# A nanobody against a putative glycosyl transferase, mutation by mutation

The surface this nanobody covers is made mostly of loops, with a few helical residues, and mixes aromatic rings and prolines with charged side chains. It belongs to a putative glycosyl transferase from Enterobacteriaceae.

Target sequence: MKILVYGINYSPELTGIGKYTGEMVEWMARQGHEVRVITAPPYYPEWQVGVNYSSWRYRREEGDATVWRCPLYVPKQPSTLKRLMHLGSFALSSFFPLMAQRRWKPDRIIGVVPTLFCTPGCAC

Starting binder: QVQLQESGGGLVQAGGSLRLSCAASGNTDSIIDYGWYRQAPGKEREFVAAIDLRGGTHYADSVKGRFTISRDNAKNTVYLQMNSLKPEDTAVYYCASNQNFYWGQGTQVTVSS

Modelled complex:
């Protein structure tokens, strides 16, 4: 089965959504599925791009899955506005790698998003 | 809307211990993780420790073996047990949740030599 995983957080992040998405992809690859991942460089929970990764260059990695790392804005002190810019930057940069996967014709697409915004009644 | 309130900061001698608490209120069912961050004077805010919904933890290298993050889901509270404190640990400590979308106001920790 051809599986496309799209999410801003991924391995090698050591906690949270990126860790669990990495475990899921590894498991799917061991079951014989062909897996592709569109994601960002690791940055959470430090909010700093990991050693040997870049926040401003595209990178393709081969392993259990084929992984595209897309550039994005990584604020050192995220705020509501910086968070929106962070998410928006990833959405924009991942658009073309994501659309290119149409030629691969994935059987399943898994979107993994953190729950980041839920402040109804916020005064801002 | 989630509100975070830190407590437990203060002045302590080097080698001592301190336990920070962070109480969450509001829409606490939406909380997906907690983290502790700190900011020393003249430095950028840095990561200290994090805990996720499944209880998985991660620590900065500078605090591994000395600090322990834990949570009490019934009280919607996260703790940071800080042992073997060093003057370099002096900072304002901030609690955060939901991949740092919500922040507390900070509590001062001062470690004297």
């Amino acid at each position: 089965m051809k599986i496309l995983v799209y999410g801003i957080n991924y391995s090698p992040e050591l906690t949270g959504i990126g860790k669990y998405t990495g475990e899921m992809v590894e498991w799917m690859a061991r079951q014989g599925h062909e897996v592709r991942v569109i994601t960002a460089p690791p940055y959470y929970p430090e909010w700093q791009v990991g050693v040997n990764y870049s926040s401003w260059r595209y990178r393709r990695e081969e392993g259990d899955a084929t992984v595209w790392r897309c550039p994005l804005y990584v604020p050192k002190q995220p705020s509501t506005l910086k968070r929106l810019m962070h998410l928006g930057s990833f959405a924009l940069s991942s658009f073309f790698p994501l659309m290119a996967q149409r030629r691969w014709k994935p059987d399943r697409i898994i979107g993994v998003v953190p729950t980041l915004f839920c402040t109804p009644g916020c005064a801002c | 809307q989630v509100q975070l309130q830190e407590s437990g900061g203060g002045l302590v001698q080097a080698g001592g211990s301190l336990r920070l608490s962070c109480a969450a209120s509001g829409n606490t069912d939406s909380i997906i993780d907690y983290g502790w961050y700190r900011q020393a004077p003249g430095k950028e805010r840095e990561f200290v420790a994090a805990i996720d919904l499944r209880g998985g933890t991660h620590y900065a290298d500078s605090v591994k073996g000395r600090f322990t993050i834990s949570r009490d889901n019934a009280k919607n509270t996260v703790y940071l047990q800080m042992n073997s404190l060093k003057p370099e640990d002096t900072a304002v400590y901030y609690c955060a949740s939901n991949q740092n979308f919500y922040w507390g106001q900070g509590t001062q920790v001062t470690v004297s030599s």

Numbering runs sequentially along each chain and follows no antibody scheme. Every structure and outcome here is computed, with nothing measured in a lab.

At the start, the binder's CDR1 loop meets target Y44, CDR2 lies along target L14 to Y20, and CDR3 reaches target N9, W47 and R83. The framework also takes part, touching target P45, E46, K76 and Q77. Each variant is made from the running best, initially this starting design.

## S30A

Binder S30, in CDR1, has no lasting contact with the target. The S30A variant is predicted to bind on par with the running best and is not kept. Alanine finds no partner either, which probably explains the tie, although binder F101 slips off target F117.

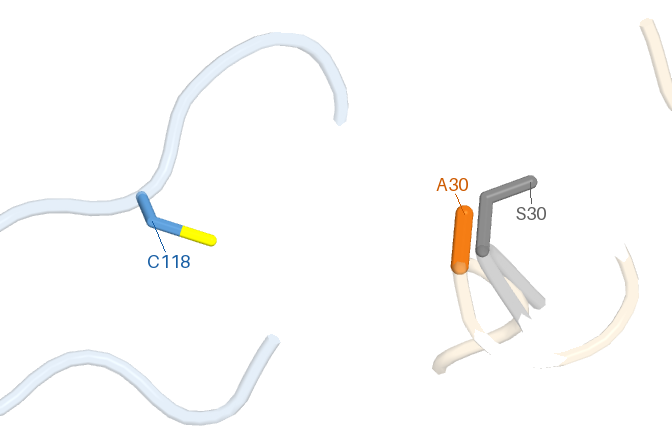
S30A near target C118, with the old side chain gray, the new one orange and the target blue. Each close-up shows one of several predicted models, with close polar atoms joined by dashes; some don't hold up in repeat predictions, and the text doesn't count them.

## D33M

Binder D33, also in CDR1, hydrogen-bonds to target Y44. The D33M variant binds about equally, by prediction, so aspartate stays. Methionine rests against target G16 and Y44, and binder N100 reaches target P78. The added packing may offset the missing hydrogen bond.

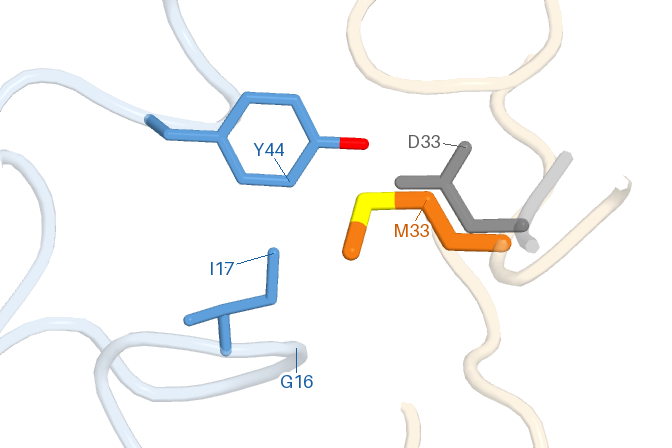
D33M with target G16, I17 and Y44.

## S30E

This mutation puts a negative charge in place of the binder's unengaged S30. In the model, S30E renders the binder no more or less sticky, and it is set aside. As with alanine, no steady contact forms and binder F101 leaves target F117. Position 30 seems to lie outside the working interface.

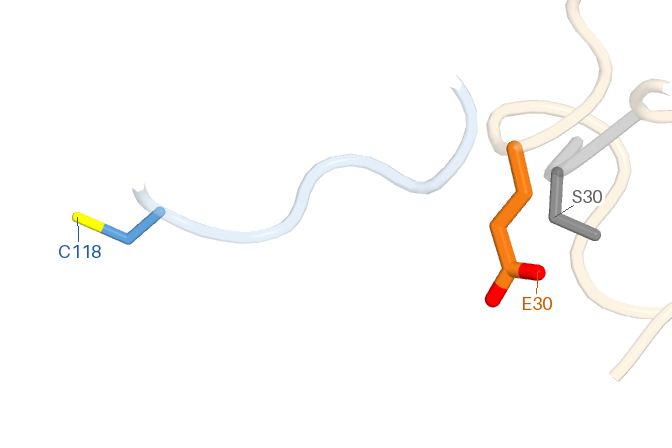
S30E near target C118.

## H58W

Binder H58, in CDR2, lies against target L14, T15 and P45 and hydrogen-bonds to target E46. What H58W produces is weaker predicted binding, so histidine remains. No reliable arrangement of the complex emerges, leaving no new contacts to read. Tryptophan's double ring may simply be too large here.

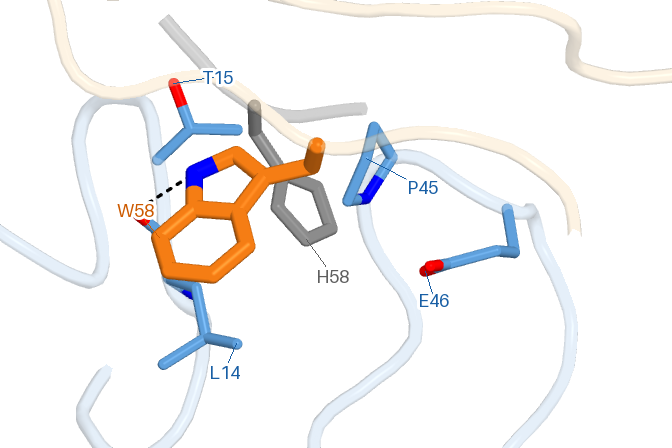
H58W with target L14, T15, P45 and E46.

## F101Y

Binder F101, in CDR3, sits against target T80 and F117. With F101Y, the binder is expected to bind more avidly, and this variant becomes the running best.

The tyrosine only grazes target R83 and L116, but the binder settles differently. Its D52 trades hydrogen bonds to target T15 and G16 for a salt bridge with target K19, which also lies near the like-charged binder R54. Binder Q99 gains a hydrogen bond to the backbone of target I17. The benefit may come from this resettling more than from any direct grip by the added hydroxyl.

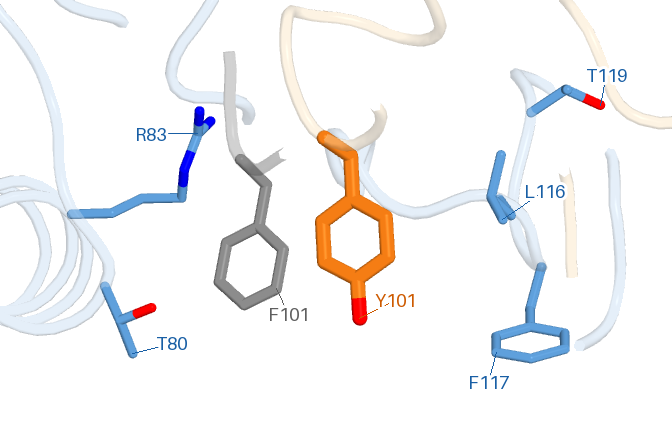
F101Y with target T80, R83, L116, F117 and T119.

## Q99G

Binder Q99, in CDR3, hydrogen-bonds to the target's N9 and I17 backbone and packs against its I17 and Y44. As a result of Q99G, predicted affinity is lost, and the mutation is dropped. Only the backbone hydrogen bond to target R83 survives. Glutamine's long arm and amide tip apparently anchor the loop, and glycine offers neither.

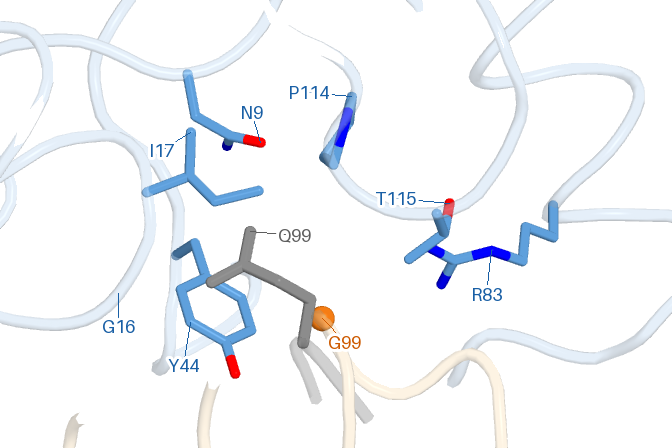
Q99G with target residues including N9, I17, Y44 and R83.

## L53E

Binder L53, in CDR2, hydrogen-bonds to target Y20 through its backbone. The L53E variant is expected to show weaker binding than the running best and is discarded. Glutamate just brushes target G16, and the binder moves, separating its I32 from target I17 and breaking the salt bridge from its D52 to target K19. Other contacts form, but they may not repay the cost of bringing in an unpaired charge.

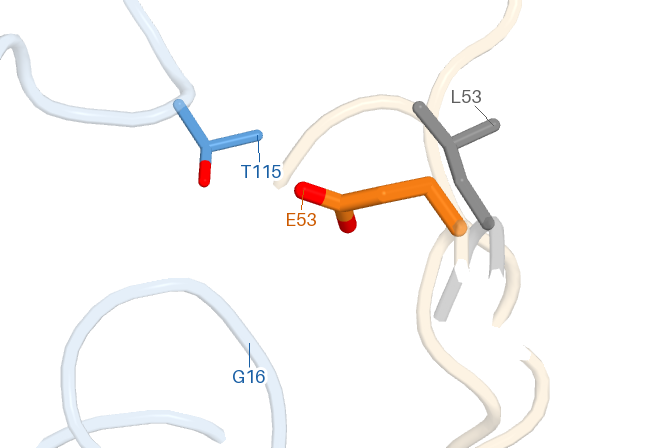
L53E with target G16 and T115, the old binder laid onto the new pose.

## R54H

Binder R54, in CDR2, leans on target Y20 and forms a salt bridge with target E23, despite the nearby positive charge of target K19. The R54H variant binds worse, by prediction, so arginine stays. Histidine keeps the Y20 contact but loses the salt bridge, plausibly because it is shorter and mostly uncharged.

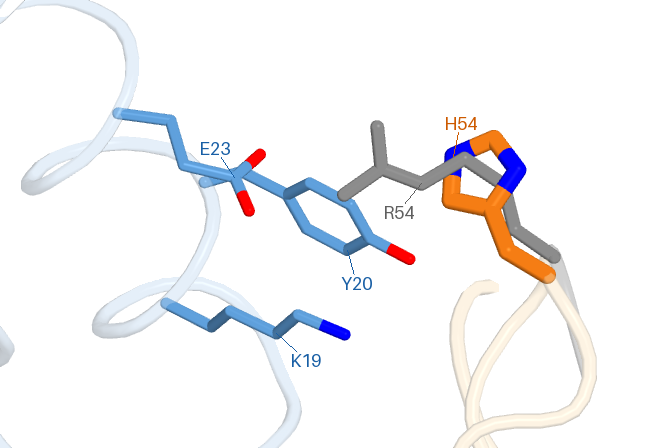
R54H with target K19, Y20 and E23.

## H58N

Binder H58 now touches target L14 and P45 and still hydrogen-bonds to target E46. In the model, H58N renders the binder less sticky, and it is not adopted. Asparagine holds on to L14 and E46 but lets go of P45, while binder D52 loses its salt bridge to target K19. Taken with H58W, this suggests that histidine's medium-sized ring matters alongside its hydrogen bond.

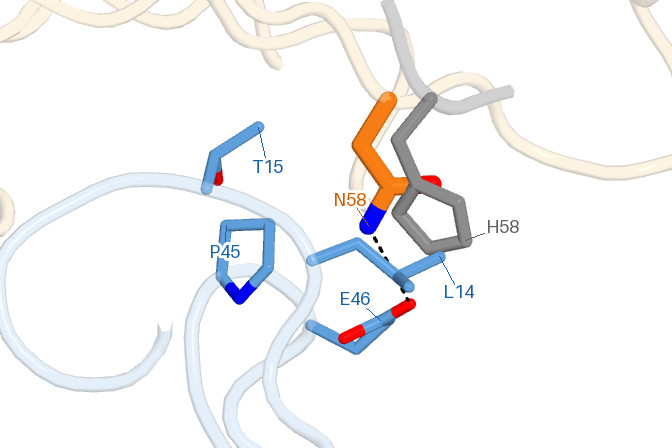
H58N with target L14, T15, P45 and E46.

## N100W

Binder N100, in CDR3, hydrogen-bonds to target W47 and, through its backbone, to target R83. What N100W produces is weaker computed binding, leaving the running best unchanged. Tryptophan lies against the target's Y44 and W47 and bonds to its P45 backbone. However, the binder shifts, and its Q99 loses the hydrogen bonds to target N9 and I17. The large ring seems to win contacts at its neighbor's expense.

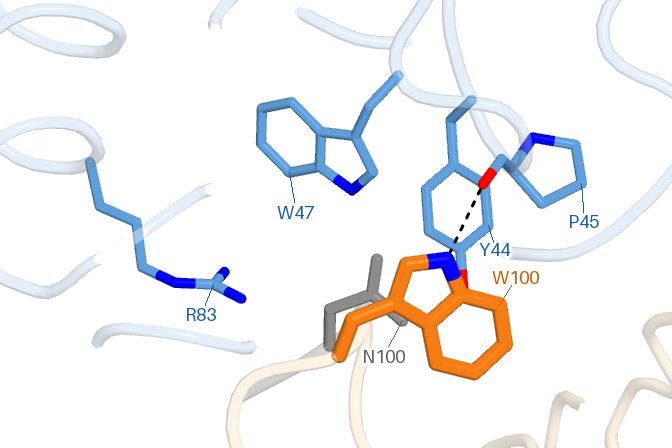
N100W with target Y44, P45, W47 and R83.

## N100E

The same binder asparagine, partner to target W47 and R83, now becomes glutamate. With N100E, the binder is predicted to bind far less avidly, and the mutation is rejected. The complex has no dependable pose, so contacts cannot explain the drop. A longer, charged side chain may be hard to accommodate beside target W47.

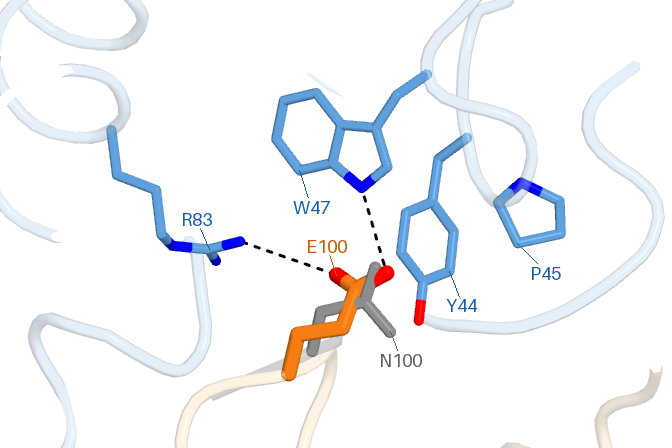
N100E with target Y44, P45, W47 and R83.

## A50N

Binder A50, in CDR2, rests against target T15. As a result of A50N, predicted affinity is neither gained nor lost, and alanine is retained. Asparagine keeps that packing and adds hydrogen bonds to target T15 and Y44. A polar group gives up bonds to water on entering an interface, so the exchange may only break even.

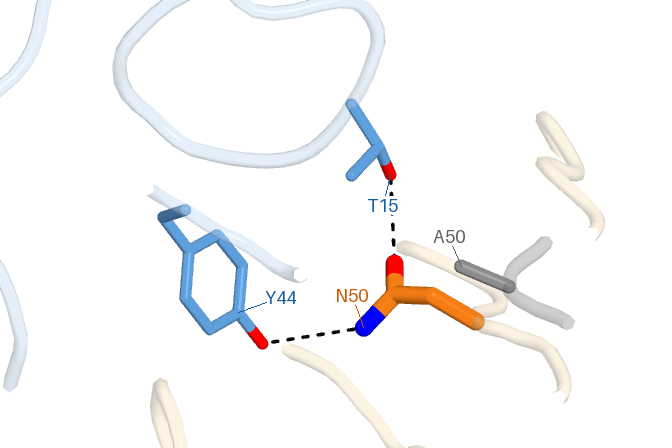
A50N with target T15 and Y44.

## R54A

Binder R54, which touches target Y20 and pairs with target E23, is now shortened to a methyl group. The R54A variant is predicted to show weaker binding than the running best and is left behind. Alanine still meets Y20, but the salt bridge is gone and the binder shifts, losing contacts with target I17 and K19. As with histidine, the likely cost is the missing positive charge within reach of E23.

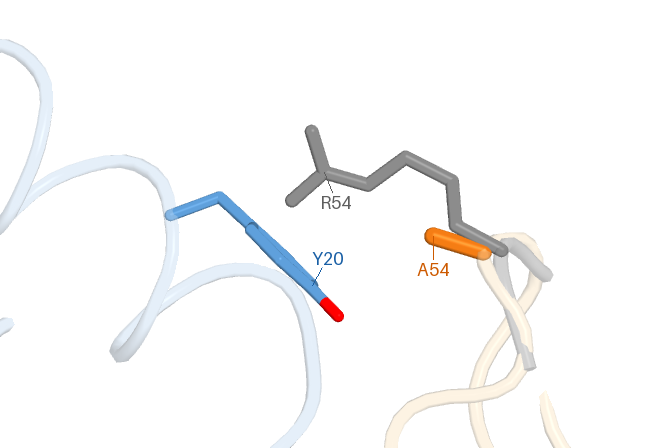
R54A with target Y20, the old binder laid onto the new pose.

## N100S

Serine now replaces binder N100, with its hydrogen bonds to target W47 and R83. The N100S variant binds better, by prediction, and the mutation joins F101Y in the running best. Serine preserves both bonds and also nestles against W47. Binder Y37 now reaches that tryptophan too, and binder A50 regains target P45. Given the tryptophan and glutamate results, a small, neutral side chain probably lets the surfaces close together.

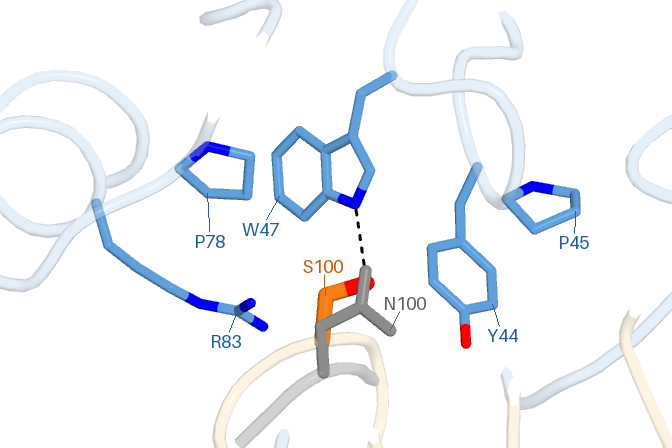
N100S with target Y44, P45, W47, P78 and R83.

## D52F

In this running best, binder D52 in CDR2 touches and hydrogen-bonds to target Y20. In the model, D52F renders the binder much less sticky, so aspartate stays. Phenylalanine lies against target T15, G16 and Y44 instead, and binder R54 loses its salt bridge with target E23. The ring cannot replace the hydrogen bond, and its bulk may disturb the loop.

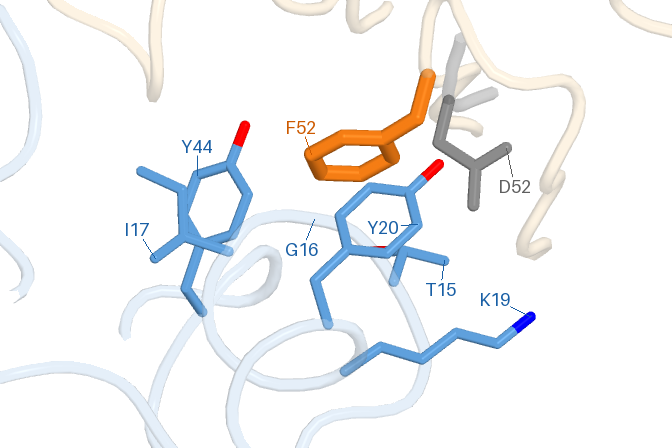
D52F with target T15, G16, I17, K19, Y20 and Y44.

## D52Y

Tyrosine brings a ring with a hydroxyl to binder position 52, where aspartate bonds to target Y20. What D52Y produces is far weaker predicted binding, and it is not carried forward. There is no trustworthy pose to inspect. Since both aromatics fare badly, the position seems to need a small side chain, a negative charge, or both.

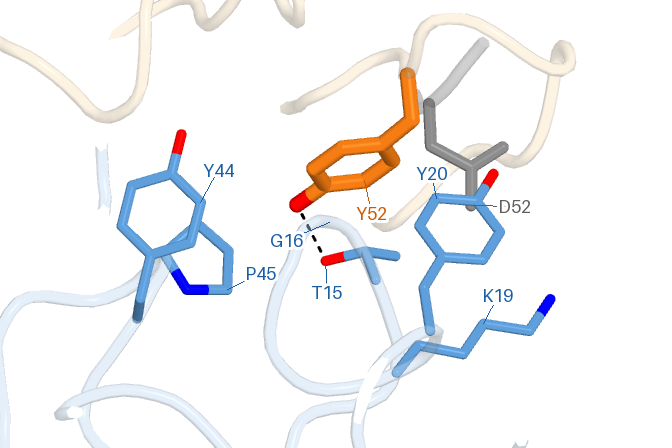
D52Y with target T15, G16, K19, Y20, Y44 and P45.

## G56L

Binder G56, in CDR2, makes only glancing contact with target T15 and K19. With G56L, the binder is expected to bind more avidly, and the mutation enters the running best. Leucine packs against K19, plausibly along the hydrocarbon stem that makes lysine partly nonpolar. Binder D52 gains target T15, while binder D52 and R54 both leave target Y20, so those Y20 contacts appear dispensable here.

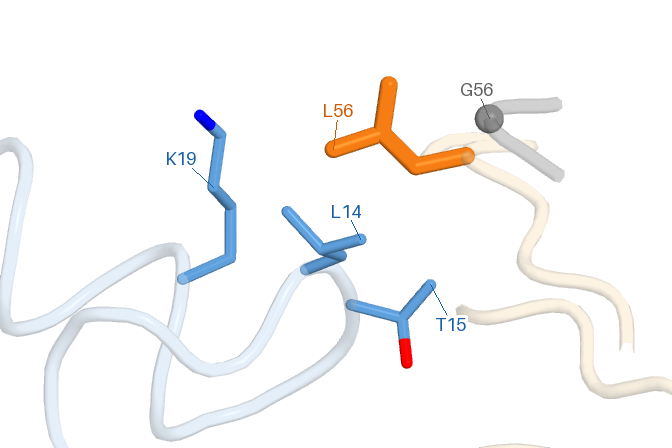
G56L with target L14, T15 and K19.

## Q99P

Binder Q99 now hydrogen-bonds to target N9, lies against target Y44 and P114, and bonds through its backbone to target R83. As a result of Q99P, a great deal of predicted affinity is lost, and glutamine is kept. Proline retains only the P114 contact. Although other contacts appear, binder S100 comes away from target W47 and binder Y101 from target L116. Proline restricts the backbone and lacks an amide hydrogen, so it probably distorts CDR3 as well as removing the anchor that glycine also lacks.

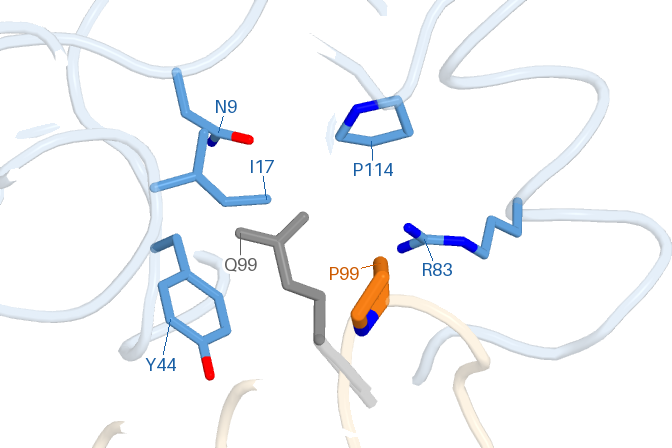
Q99P with target N9, I17, Y44, R83 and P114.

## F101Y, N100S and G56L together

The best design overall carries F101Y, N100S and G56L. It is predicted to bind far better than the start, and its interface is modelled with confidence.

Final binder: QVQLQESGGGLVQAGGSLRLSCAASGNTDSIIDYGWYRQAPGKEREFVAAIDLRGLTHYADSVKGRFTISRDNAKNTVYLQMNSLKPEDTAVYYCASNQSYYWGQGTQVTVSS

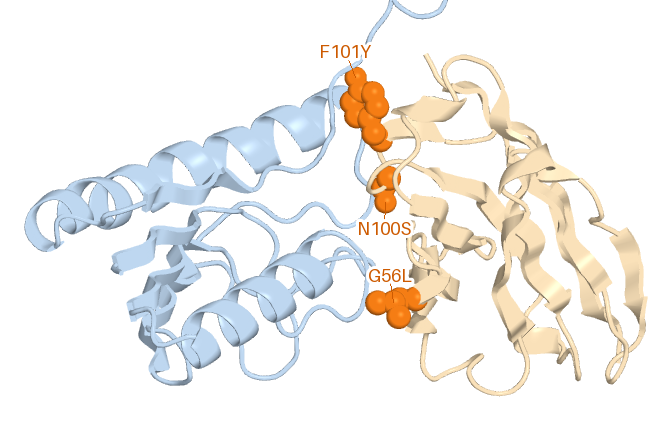
The whole final complex, target pale blue and binder pale orange, with the side chains changed by G56L, N100S and F101Y as orange spheres.

## What this target wants from a binder

In CDR3, the predictions favor glutamine at 99 to reach target N9 and Y44, a small, neutral hydrogen-bonding residue at 100 against target W47, and tyrosine at 101 beside target R83 and L116. In CDR2, they favor aspartate at 52 near target T15 and G16, arginine at 54 to pair with target E23, leucine at 56 against target K19, and histidine at 58 among target L14, P45 and E46.

The binder's framework residues Y37, E44, R45 and F47 also contact the target in the model, but no variant tests them. Binder positions 30, 33 and 50 tolerate the mutations tried without benefiting.

The predictions argue against aromatic bulk at binder position 52, tryptophan at 58 or 100, asparagine at 58, glutamate at 53 or 100, glycine or proline at 99, and removing the charge at 54. Extra contacts alone do not ensure better predicted binding, so judge each side chain also by what happens to its neighbors.